Biochemist: The target is the HMA domain-containing protein from Bacteroides graminisolvens, and the binder is an antibody Fv. Residue numbers simply count along each chain.
Target sequence: MKKVFLMLTIVAFSSVVVNAQSHVGHHATTTQKAKTSSTHAMLGVQGNCDMCKARNEKAALGVKGVSSAMWEAKDQKLHVNYNASVTNLSAISKAIAKVGHDTEKDKAIPEVYKALPGCCKYKK
Starting heavy-chain and light-chain sequences: VH: EVQLVESGGGLVQPGGSLRLSCAASGFTISSSTMHWVRQAPGKGLEWVSAILGPSSITYYADSVKGRFTISRDNSKNTLYLQMNSLRAEDTAVYYCARMEFLNNDGSIGLSVWGQGTLVTVSS VL: DIQMTQSPSSLSASVGDRVTITCQASQDIKNFLNWYQQKPGKAPKLLIYDATSLLTGVPSRFSGSGSGTDFTFTISSLQPEDIATYYCQQDHGYPFTFGQGTKVEIK

The predicted pose of the binder on its target:
């Protein structure tokens, strides 16, 4: 069985799926600082497009204690990892609402949503 | 009366820096979406940068990213464009403009413009 | 980036003529298109927003139509004061972009 050969090269990771190259998903771990005290959660976040993806992820990453954020239009979900001793999902949700996007927990600030570019007007 | 008045243009050498100002009156700049648009002599309009109100999210044209910074001072009701590492192709009249929006998720576009201020980048 | 292509680059027409300018977006921008007038030595002036809506105070001889990728600006009866360069501009996505402009002259 040849599977043991690959496991020796990633002794540093316990049970993660080996994922190759593109994102950088596995070895994009060079962009991840440390995985101590991490909570994974999903938050419903409304949006349309790649600009919405960038805005939602940046807002989440701007919250102290958030280590990763990924939003996709197809499922309308933000996948986030954060240090629960530093922050919580409600704080992340409010940060996203402040940049103009409704979440399952908070409504967007109306004036901020209004100022979004046309491609981001998901209520239209 | 809503007005925008640009200032701070002038002659500058390549690689130099300049800060443009846009004084707003008749409305509160902190809650407004503001833009810079430039026009090289004899050429068309080129969008440069925006700062969205009230979130203060910023956007830049690729031609100026990393060199220009849009900001505002809400206590002075003034918009700024900090221009660094200037190049000859940055020579233009620079306009500030206010973008307005409809309540029905539409926009009105750049409805208020200043008179413009000339920036010349030349040895 | 969304590219905006205006046609023609310039035109010359008589007073009273119908003038048509087209603007084509490189992708679907829905109705997020504006038209501006710029007279020599002056700042641009917004005429039409949301593709078809006339700004208050703009003469009714100006109109806009289209959606998606193909847009048209029309002056139903050209007047001497309409000598200017006209620009389309999309506000669908950043960076915002202008067409290259159409210079309108009286012959």
């Amino acid at each position: 069985m040849k599977k043991v050969f690959l496991m020796l090269t990633i002794v540093a990771f316990s049970s993660v799926v080996v994922n190759a190259q593109s994102h950088v998903g596995h070895h994009a771990t060079t962009t991840q600082k440390a995985k101590t005290s991490s909570t994974h959660a999903m938050l419903g976040v409304q949006g349309n497009c790649d600009m919405c993806k960038a805005r939602n992820e940046k807002a989440a990453l701007g919250v102290k204690g958030v280590s990763s954020a990924m939003w996709e239009a197809k499922d309308q979900k933000l996948h986030v990892n954060y240090n629960a001793s530093v922050t919580n999902l409600s704080a992340i949700s409010k940060a996203i609402a402040k940049v103009g996007h409704d979440t399952e927990k908070d409504k967007a600030i109306p004036e901020v949503y209004k100022a979004l570019p046309g491609c981001c007007k998901y209520k239209k | 009366e809503v007005q925008l008045v640009e200032s701070g243009g002038g002659l500058v050498q390549p690689g130099g820096s300049l800060r443009l100002s846009c004084a707003a009156s008749g409305f509160t700049i902190s809650s407004s979406t503001m833009h810079w648009v430039r026009q090289a002599p004899g050429k068309g309009l080129e969008w440069v940068s925006a700062i969205l109100g009230p979130s203060s999210i910023t956007y830049y044209a690729d031609s100026v990213k990393g060199r220009f910074t849009i900001s505002r001072d809400n206590s002075k009701n003034t918009l700024y464009l900090q221009m660094n590492s200037l190049r000859a192709e940055d020579t233009a009249v620079y306009y500030c403009a206010r973008m307005e929006f409809l309540n029905n998720d539409g926009s009105i576009g750049l409805s208020v413009w200043g008179q413009g201020t000339l920036v010349t980048v030349s040895s | 980036d969304i590219q905006m292509t205006q046609s023609p680059s310039s035109l010359s027409a008589s007073v009273g003529d119908r003038v048509t300018i087209t603007c084509q977006a490189s992708q679907d921008i829905k109705n997020f298109l504006n038209w501006y007038q710029q007279k020599p030595g002056k700042a641009p002036k917004l005429l039409i927003y949301d593709a078809t809506s006339l700004l208050t105070g703009v003469p009714s001889r100006f109109s806009g139509s289209g959606s998606g990728t193909d847009f048209t600006f029309t002056i139903s009866s050209l007047q001497p004061e309409d000598i200017a360069t006209y620009y389309c501009q999309q506000d669908h996505g950043y960076p915002f972009t202008f067409g290259q402009g159409t210079k309108v002259e009286i012959k």

Structural biologist: Everything we discuss, structures and outcomes alike, is computed by a structure prediction model, and none of it has been tested at the bench.

Biochemist: The first candidate carries two mutations: heavy-chain Gly53Glu in CDR-H2 and light-chain Asp91Leu in CDR-L3. One adds an acid, the other removes one. How does it fare?

Structural biologist: It underperforms the best design so far by a wide margin in silico, so the starting design stands. There, heavy-chain Gly53 only grazes target Glu111 and Ala115, while light-chain Asp91 pairs with target Gly118, backbone to backbone. Neither replacement is placed reliably by the model. An acid next to Glu111 could suffer charge repulsion, and leucine gives up a polar side chain, but with both changes made together the blame can't be divided.

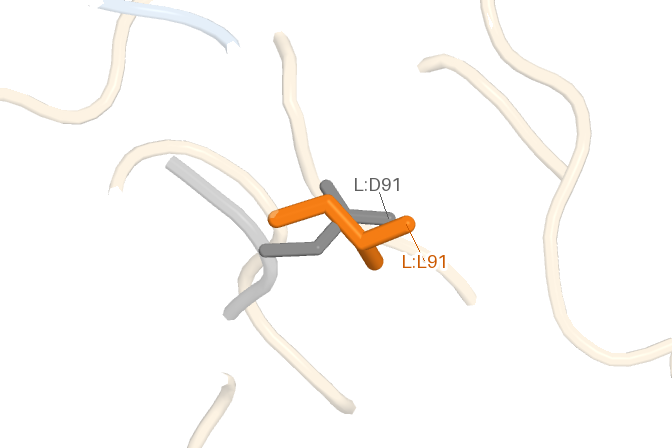
Close-up of light-chain Asp91Leu, old side chain gray and new one orange; no target residue (blue) is close enough to be drawn. Here and below, any dashes link polar atoms that lie close in one sampled model; a bond that most other predictions lack is treated as absent in the text.

Biochemist: Next, a conservative change in CDR-H3: heavy-chain Asp105Glu. The charge stays and the side chain grows by one carbon. What happens?

Structural biologist: Nothing much: the candidate performs on a par with the best design so far, which is kept. Asp105 hydrogen-bonds to target Tyr113, touches Tyr113, Lys121 and Lys124, and uses its backbone to hydrogen-bond to Lys121. Glu105 keeps both hydrogen bonds. Its contacts shift from Lys121 to Lys123, and its side chain gains a hydrogen bond to the backbone of Lys124. Either acid probably suits this lysine-rich stretch because the negative charge is the same.

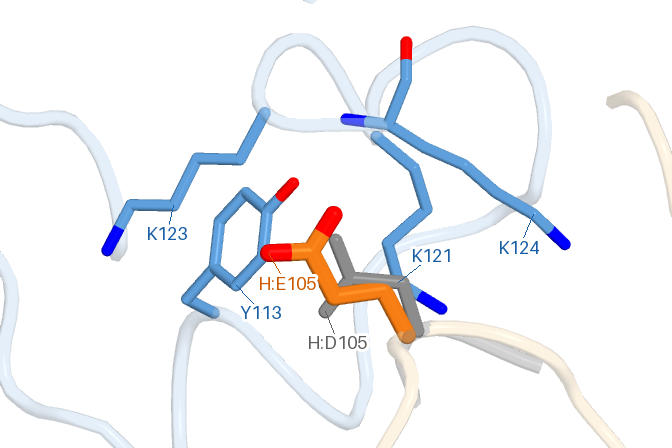
Close-up of heavy-chain Asp105Glu with target residues Tyr113, Lys121, Lys123 and Lys124.

Biochemist: Heavy-chain Leu52Asn, in CDR-H2, swaps a greasy side chain for a polar one. Does the polarity help or hurt?

Structural biologist: It hurts; the mutation underperforms in silico and isn't carried forward. Leu52 makes only a slight contact with target Ala115, and Asn52 has no dependable position at the interface. A polar amide is likely a poorer neighbor for alanine's nonpolar methyl group than leucine is, though so small a contact may not account for the whole loss.

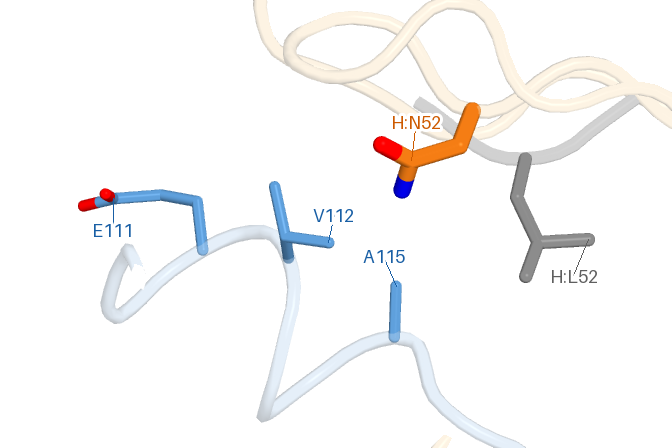
Close-up of heavy-chain Leu52Asn with target residues Glu111, Val112 and Ala115.

Biochemist: Back to light-chain position 91 in CDR-L3, this time alone: Asp91Tyr. What does a large aromatic do there?

Structural biologist: This candidate also falls short of the best design so far, which again stays. Yet the backbone pairing with target Gly118 survives, and Tyr91 even adds side-chain contact with that glycine. The changes elsewhere are mixed. Heavy-chain Met99 now reaches Ala115, and the heavy-chain Gly106 backbone hydrogen-bonds to Lys121. Against that, heavy-chain Pro54 loses Glu111, and heavy-chain Asp105 loses its hydrogen bond to Tyr113 and its contact with Lys124. Perhaps the bulk of tyrosine disturbs the fit across the interface; the local contacts alone would not have foretold the loss.

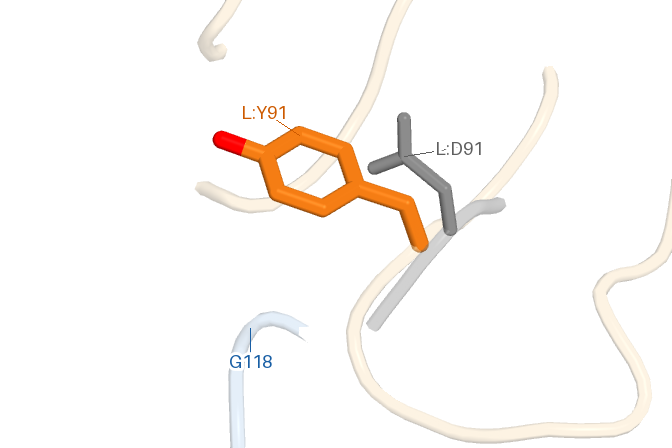
Close-up of light-chain Asp91Tyr with target residue Gly118.

Biochemist: Heavy-chain Asn103Thr, in CDR-H3, trades an amide for a smaller hydroxyl side chain. Is that noticed?

Structural biologist: Hardly. The two designs come out level in silico, and the mutation is not kept. Asn103 hydrogen-bonds to target Lys114, whereas Thr103 makes no steady contact with the target at all. The inference is that this hydrogen bond contributes little to the predicted binding.

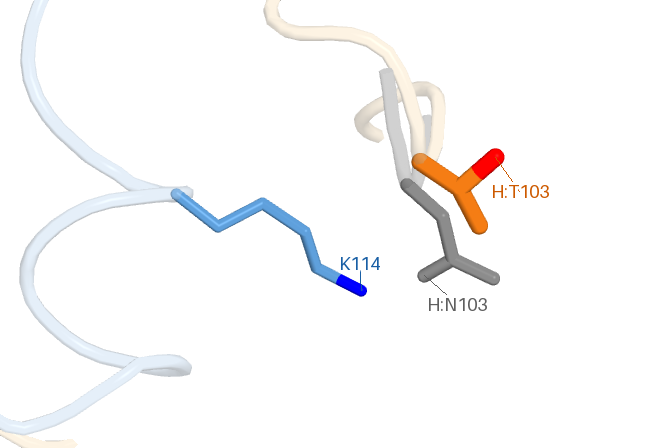
Close-up of heavy-chain Asn103Thr with target residue Lys114.

Biochemist: Now heavy-chain Pro54Lys in CDR-H2, from a compact nonpolar residue to a long, positively charged one. The outcome?

Structural biologist: The lysine version underperforms, and proline remains. Pro54 rests against target Glu111 and Val112. On charge alone, a lysine could have paired with Glu111, but the model gives Lys54 no trustworthy placement, so no such pair is seen. Losing a nonpolar partner for Val112 is a plausible cost.

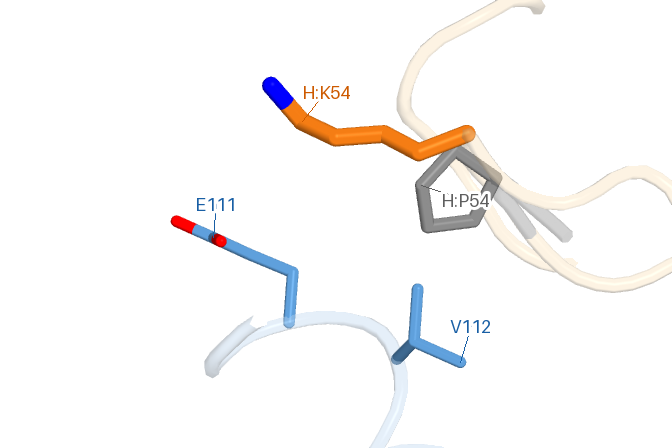
Close-up of heavy-chain Pro54Lys with target residues Glu111 and Val112.

Biochemist: Heavy-chain Thr33Ile sits in CDR-H1. It replaces a hydroxyl with a larger, fully nonpolar side chain. What do the predictions say?

Structural biologist: They put it far behind the best design so far, which therefore doesn't change. Thr33 has just a light touch on target Ala115, and Ile33 isn't confidently positioned. The extra size may be unwelcome, but the contacts don't explain so large a drop.

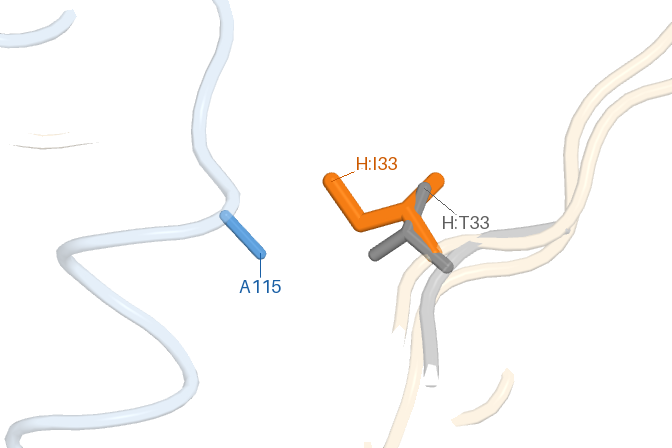
Close-up of heavy-chain Thr33Ile with target residue Ala115.

Biochemist: On the light chain, Phe32Tyr in CDR-L1 keeps the aromatic ring and adds a hydroxyl. Does one polar group matter?

Structural biologist: Yes, this candidate outperforms in silico and becomes the best design so far. Phe32 lies against target Gly118. Tyr32 keeps that contact and gains a hydrogen bond to Lys124. The likely benefit is a ring that still covers the glycine while its hydroxyl offers the nearby lysine a polar partner.

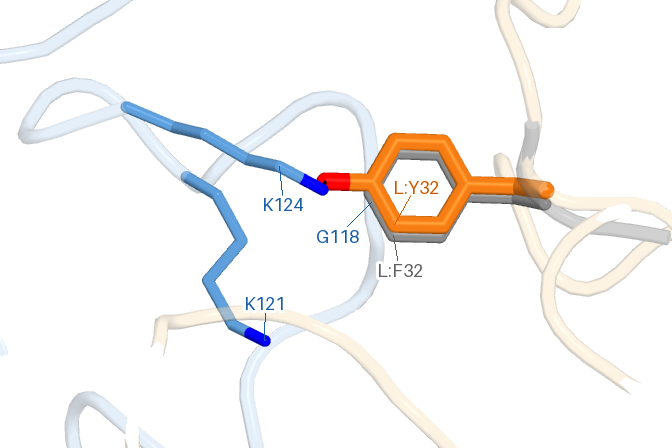
Close-up of light-chain Phe32Tyr with target residues Gly118, Lys121 and Lys124.

Biochemist: With Tyr32 in place, light-chain His92Tyr in CDR-L3 is tried: a small aromatic ring for a larger one. Where does that land?

Structural biologist: Ahead. It outperforms the design with Tyr32 alone, so both tyrosines are now carried forward. His92 forms backbone-to-backbone hydrogen bonds with target Gly118 and Cys119, and its side chain touches Cys119. Tyr92 preserves the backbone bonds and extends the side-chain contact to Gly118 as well. A bigger aromatic surface over the same two residues is the simplest explanation.

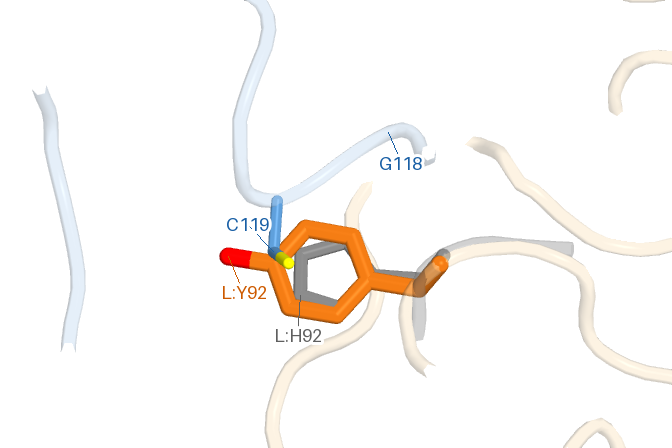
Close-up of light-chain His92Tyr with target residues Gly118 and Cys119.

Biochemist: The next candidate makes two heavy-chain mutations at once: Ile57Glu in CDR-H2 and Phe101Ile in CDR-H3. One puts a charge where there was a nonpolar side chain; the other exchanges an aromatic for a smaller aliphatic. Together, what do they do?

Structural biologist: Together they outperform the best design so far and replace it. Ile57 contacts target Arg55 and Val99, while Glu57 forms a salt bridge with Arg55. Phe101 touches Lys114 and Ala115, and Ile101 keeps those and adds Glu111.

Biochemist: Does anything move elsewhere?

Structural biologist: Quite a lot. Heavy-chain Met99 picks up Ala115, the heavy-chain Gly106 backbone hydrogen-bonds to Lys121, and light-chain Tyr32 reaches Lys121. In exchange, heavy-chain Pro54 loses Glu111, heavy-chain Ser55 loses Val112, and the Asp105 backbone loses its bond to Lys121. Opposite charges at Glu57 and Arg55 make an attractive explanation, but the pair was never separated, so neither mutation can claim the gain.

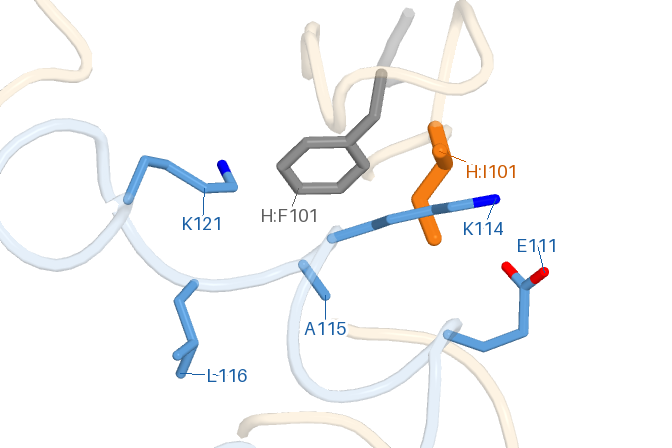
Close-up of heavy-chain Phe101Ile with target residues Glu111, Lys114, Ala115, Leu116 and Lys121.

Biochemist: Heavy-chain Gly106Asp, in CDR-H3, gives a bare glycine an acidic side chain. There are lysines on the target, so does it pay?

Structural biologist: It doesn't; the mutation underperforms in silico, and glycine stays. The backbone hydrogen bond to target Lys121 is retained, and Asp106 adds contact with Lys124. Heavy-chain Ser55 also gains Val99, and Glu57 gains contact with Arg55 beyond its salt bridge. However, heavy-chain Ile101 loses Ala115 and light-chain Tyr32 loses Lys121. A side chain where there was none may disturb its neighbors, at a cost the new lysine contact doesn't repay.

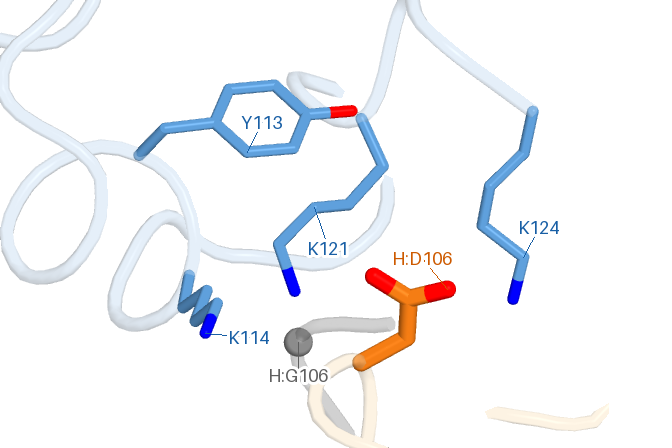
Close-up of heavy-chain Gly106Asp with target residues Tyr113, Lys114, Lys121 and Lys124.

Biochemist: Heavy-chain Asn104Glu is also in CDR-H3. It turns a neutral amide into an acid. Any effect?

Structural biologist: No clear one: the candidate matches the best design so far and isn't adopted. Asn104 barely meets target Lys114, while Glu104 forms a salt bridge with it, and heavy-chain Glu57 gains extra contact with Arg55. The charges are well matched, but the predicted benefit is negligible, perhaps because a salt bridge must also repay the loss of water around both charges.

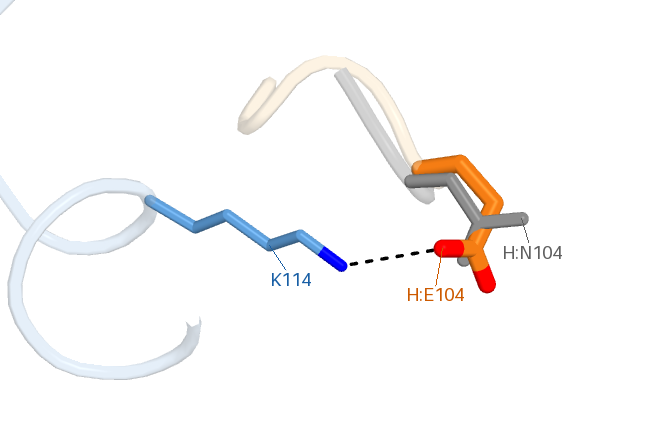
Close-up of heavy-chain Asn104Glu with target residue Lys114.

Biochemist: Asn104Glu returns in a triple candidate, alongside heavy-chain Ser55Ile in CDR-H2 and light-chain Asp91Asn in CDR-L3. How does the set perform?

Structural biologist: The set outperforms the best design so far, and all three mutations are carried forward. Ser55 only brushes target Val99, whereas Ile55 lies against both Val99 and Val112. Glu104 again bridges to Lys114, and Glu57 again gains contact with Arg55. Asn91 keeps the backbone pairing with Gly118.

Biochemist: Can the gain be assigned?

Structural biologist: Only in part. Asn104Glu alone made no clear difference on this same background, so the gain needs Ser55Ile, Asp91Asn or some combination. Isoleucine against two valines is sensible nonpolar chemistry, but that remains an inference.

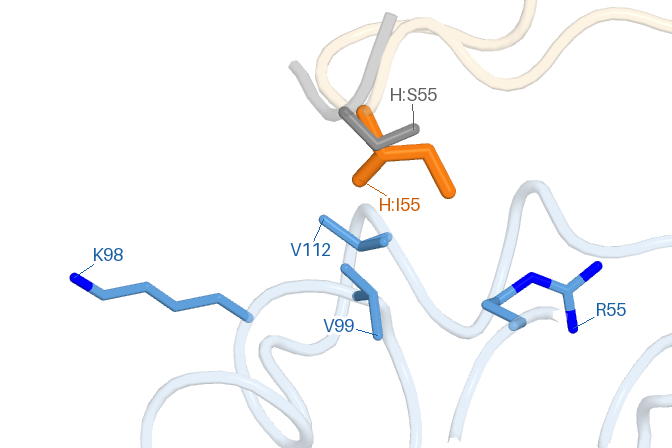
Close-up of heavy-chain Ser55Ile with target residues Arg55, Lys98, Val99 and Val112.

Biochemist: Finally, heavy-chain Glu104Asp, in CDR-H3, shortens the acid just carried forward. Does the length matter?

Structural biologist: Not to the outcome, which is about even, so glutamate stays. The salt bridge with target Lys114 disappears, and the Asp104 backbone hydrogen-bonds to that lysine instead. Heavy-chain Ile55 also loses Val112. The shorter side chain may not reach as well, but the predictions assign little value to the difference.

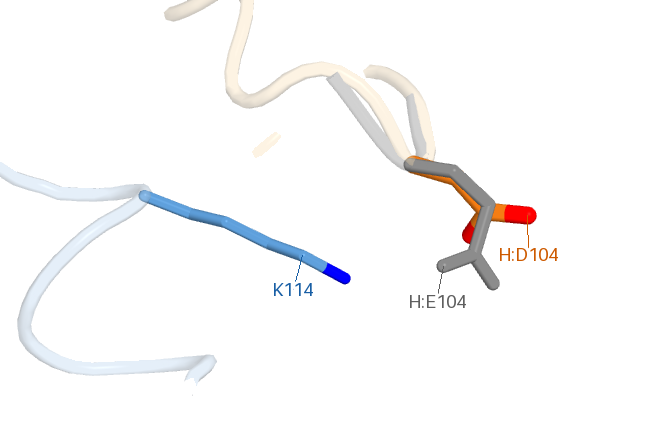
Close-up of heavy-chain Glu104Asp with target residue Lys114.

Biochemist: So which design finishes as the best?

Structural biologist: The triple candidate, built on the earlier gains. It outperforms the starting design by a wide margin in silico, with a confidently predicted interface.
Final heavy-chain and light-chain sequences: VH: EVQLVESGGGLVQPGGSLRLSCAASGFTISSSTMHWVRQAPGKGLEWVSAILGPISETYYADSVKGRFTISRDNSKNTLYLQMNSLRAEDTAVYYCARMEILNEDGSIGLSVWGQGTLVTVSS VL: DIQMTQSPSSLSASVGDRVTITCQASQDIKNYLNWYQQKPGKAPKLLIYDATSLLTGVPSRFSGSGSGTDFTFTISSLQPEDIATYYCQQNYGYPFTFGQGTKVEIK

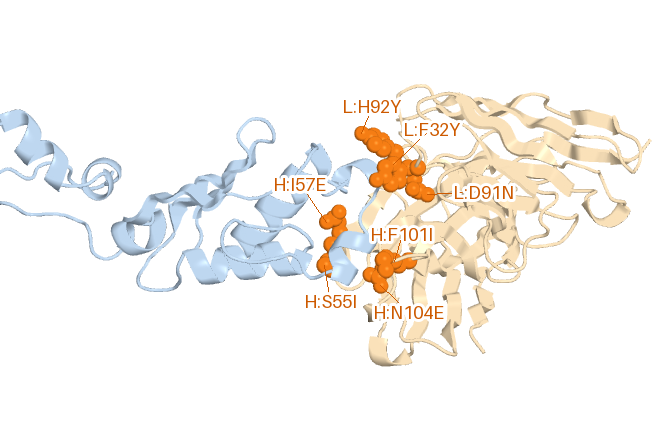
The whole final complex, target pale blue and binder pale orange, with the side chains that differ from the start as orange spheres.

Biochemist: What, then, does this target want from a binder?

Structural biologist: The predictions favor aromatic light-chain residues over target Gly118 and Cys119: tyrosine at 32, where its hydroxyl can also meet a lysine, and tyrosine at 92. Light-chain 91 pairs through its backbone. Tyrosine there does worse, leucine appears only in a poor double mutant, and asparagine is accepted within a successful set, so a small polar residue looks safest.

Biochemist: And the heavy chain?

Structural biologist: Around target Val99, Val112 and Ala115, they favor nonpolar side chains: leucine at 52, proline at 54 and, with less certainty, isoleucine at 55 and 101. Glutamate at 57 suits Arg55 on charge, though it was tested only alongside the change at 101. At 105 either acid serves near the lysines. Tyr59, and light-chain Tyr94 and Phe96, also contact the target in the final model but were never varied.

Biochemist: What should be avoided?

Structural biologist: Lysine at heavy-chain 54, isoleucine at 33, and a side chain at 106, where glycine does better than aspartate. Glutamate at 53 is suspect, but was seen only with leucine at light-chain 91. Nor should every new polar contact be counted as a gain: losing the hydrogen bond at 103, or making or losing the salt bridge at 104, barely changes the predicted result.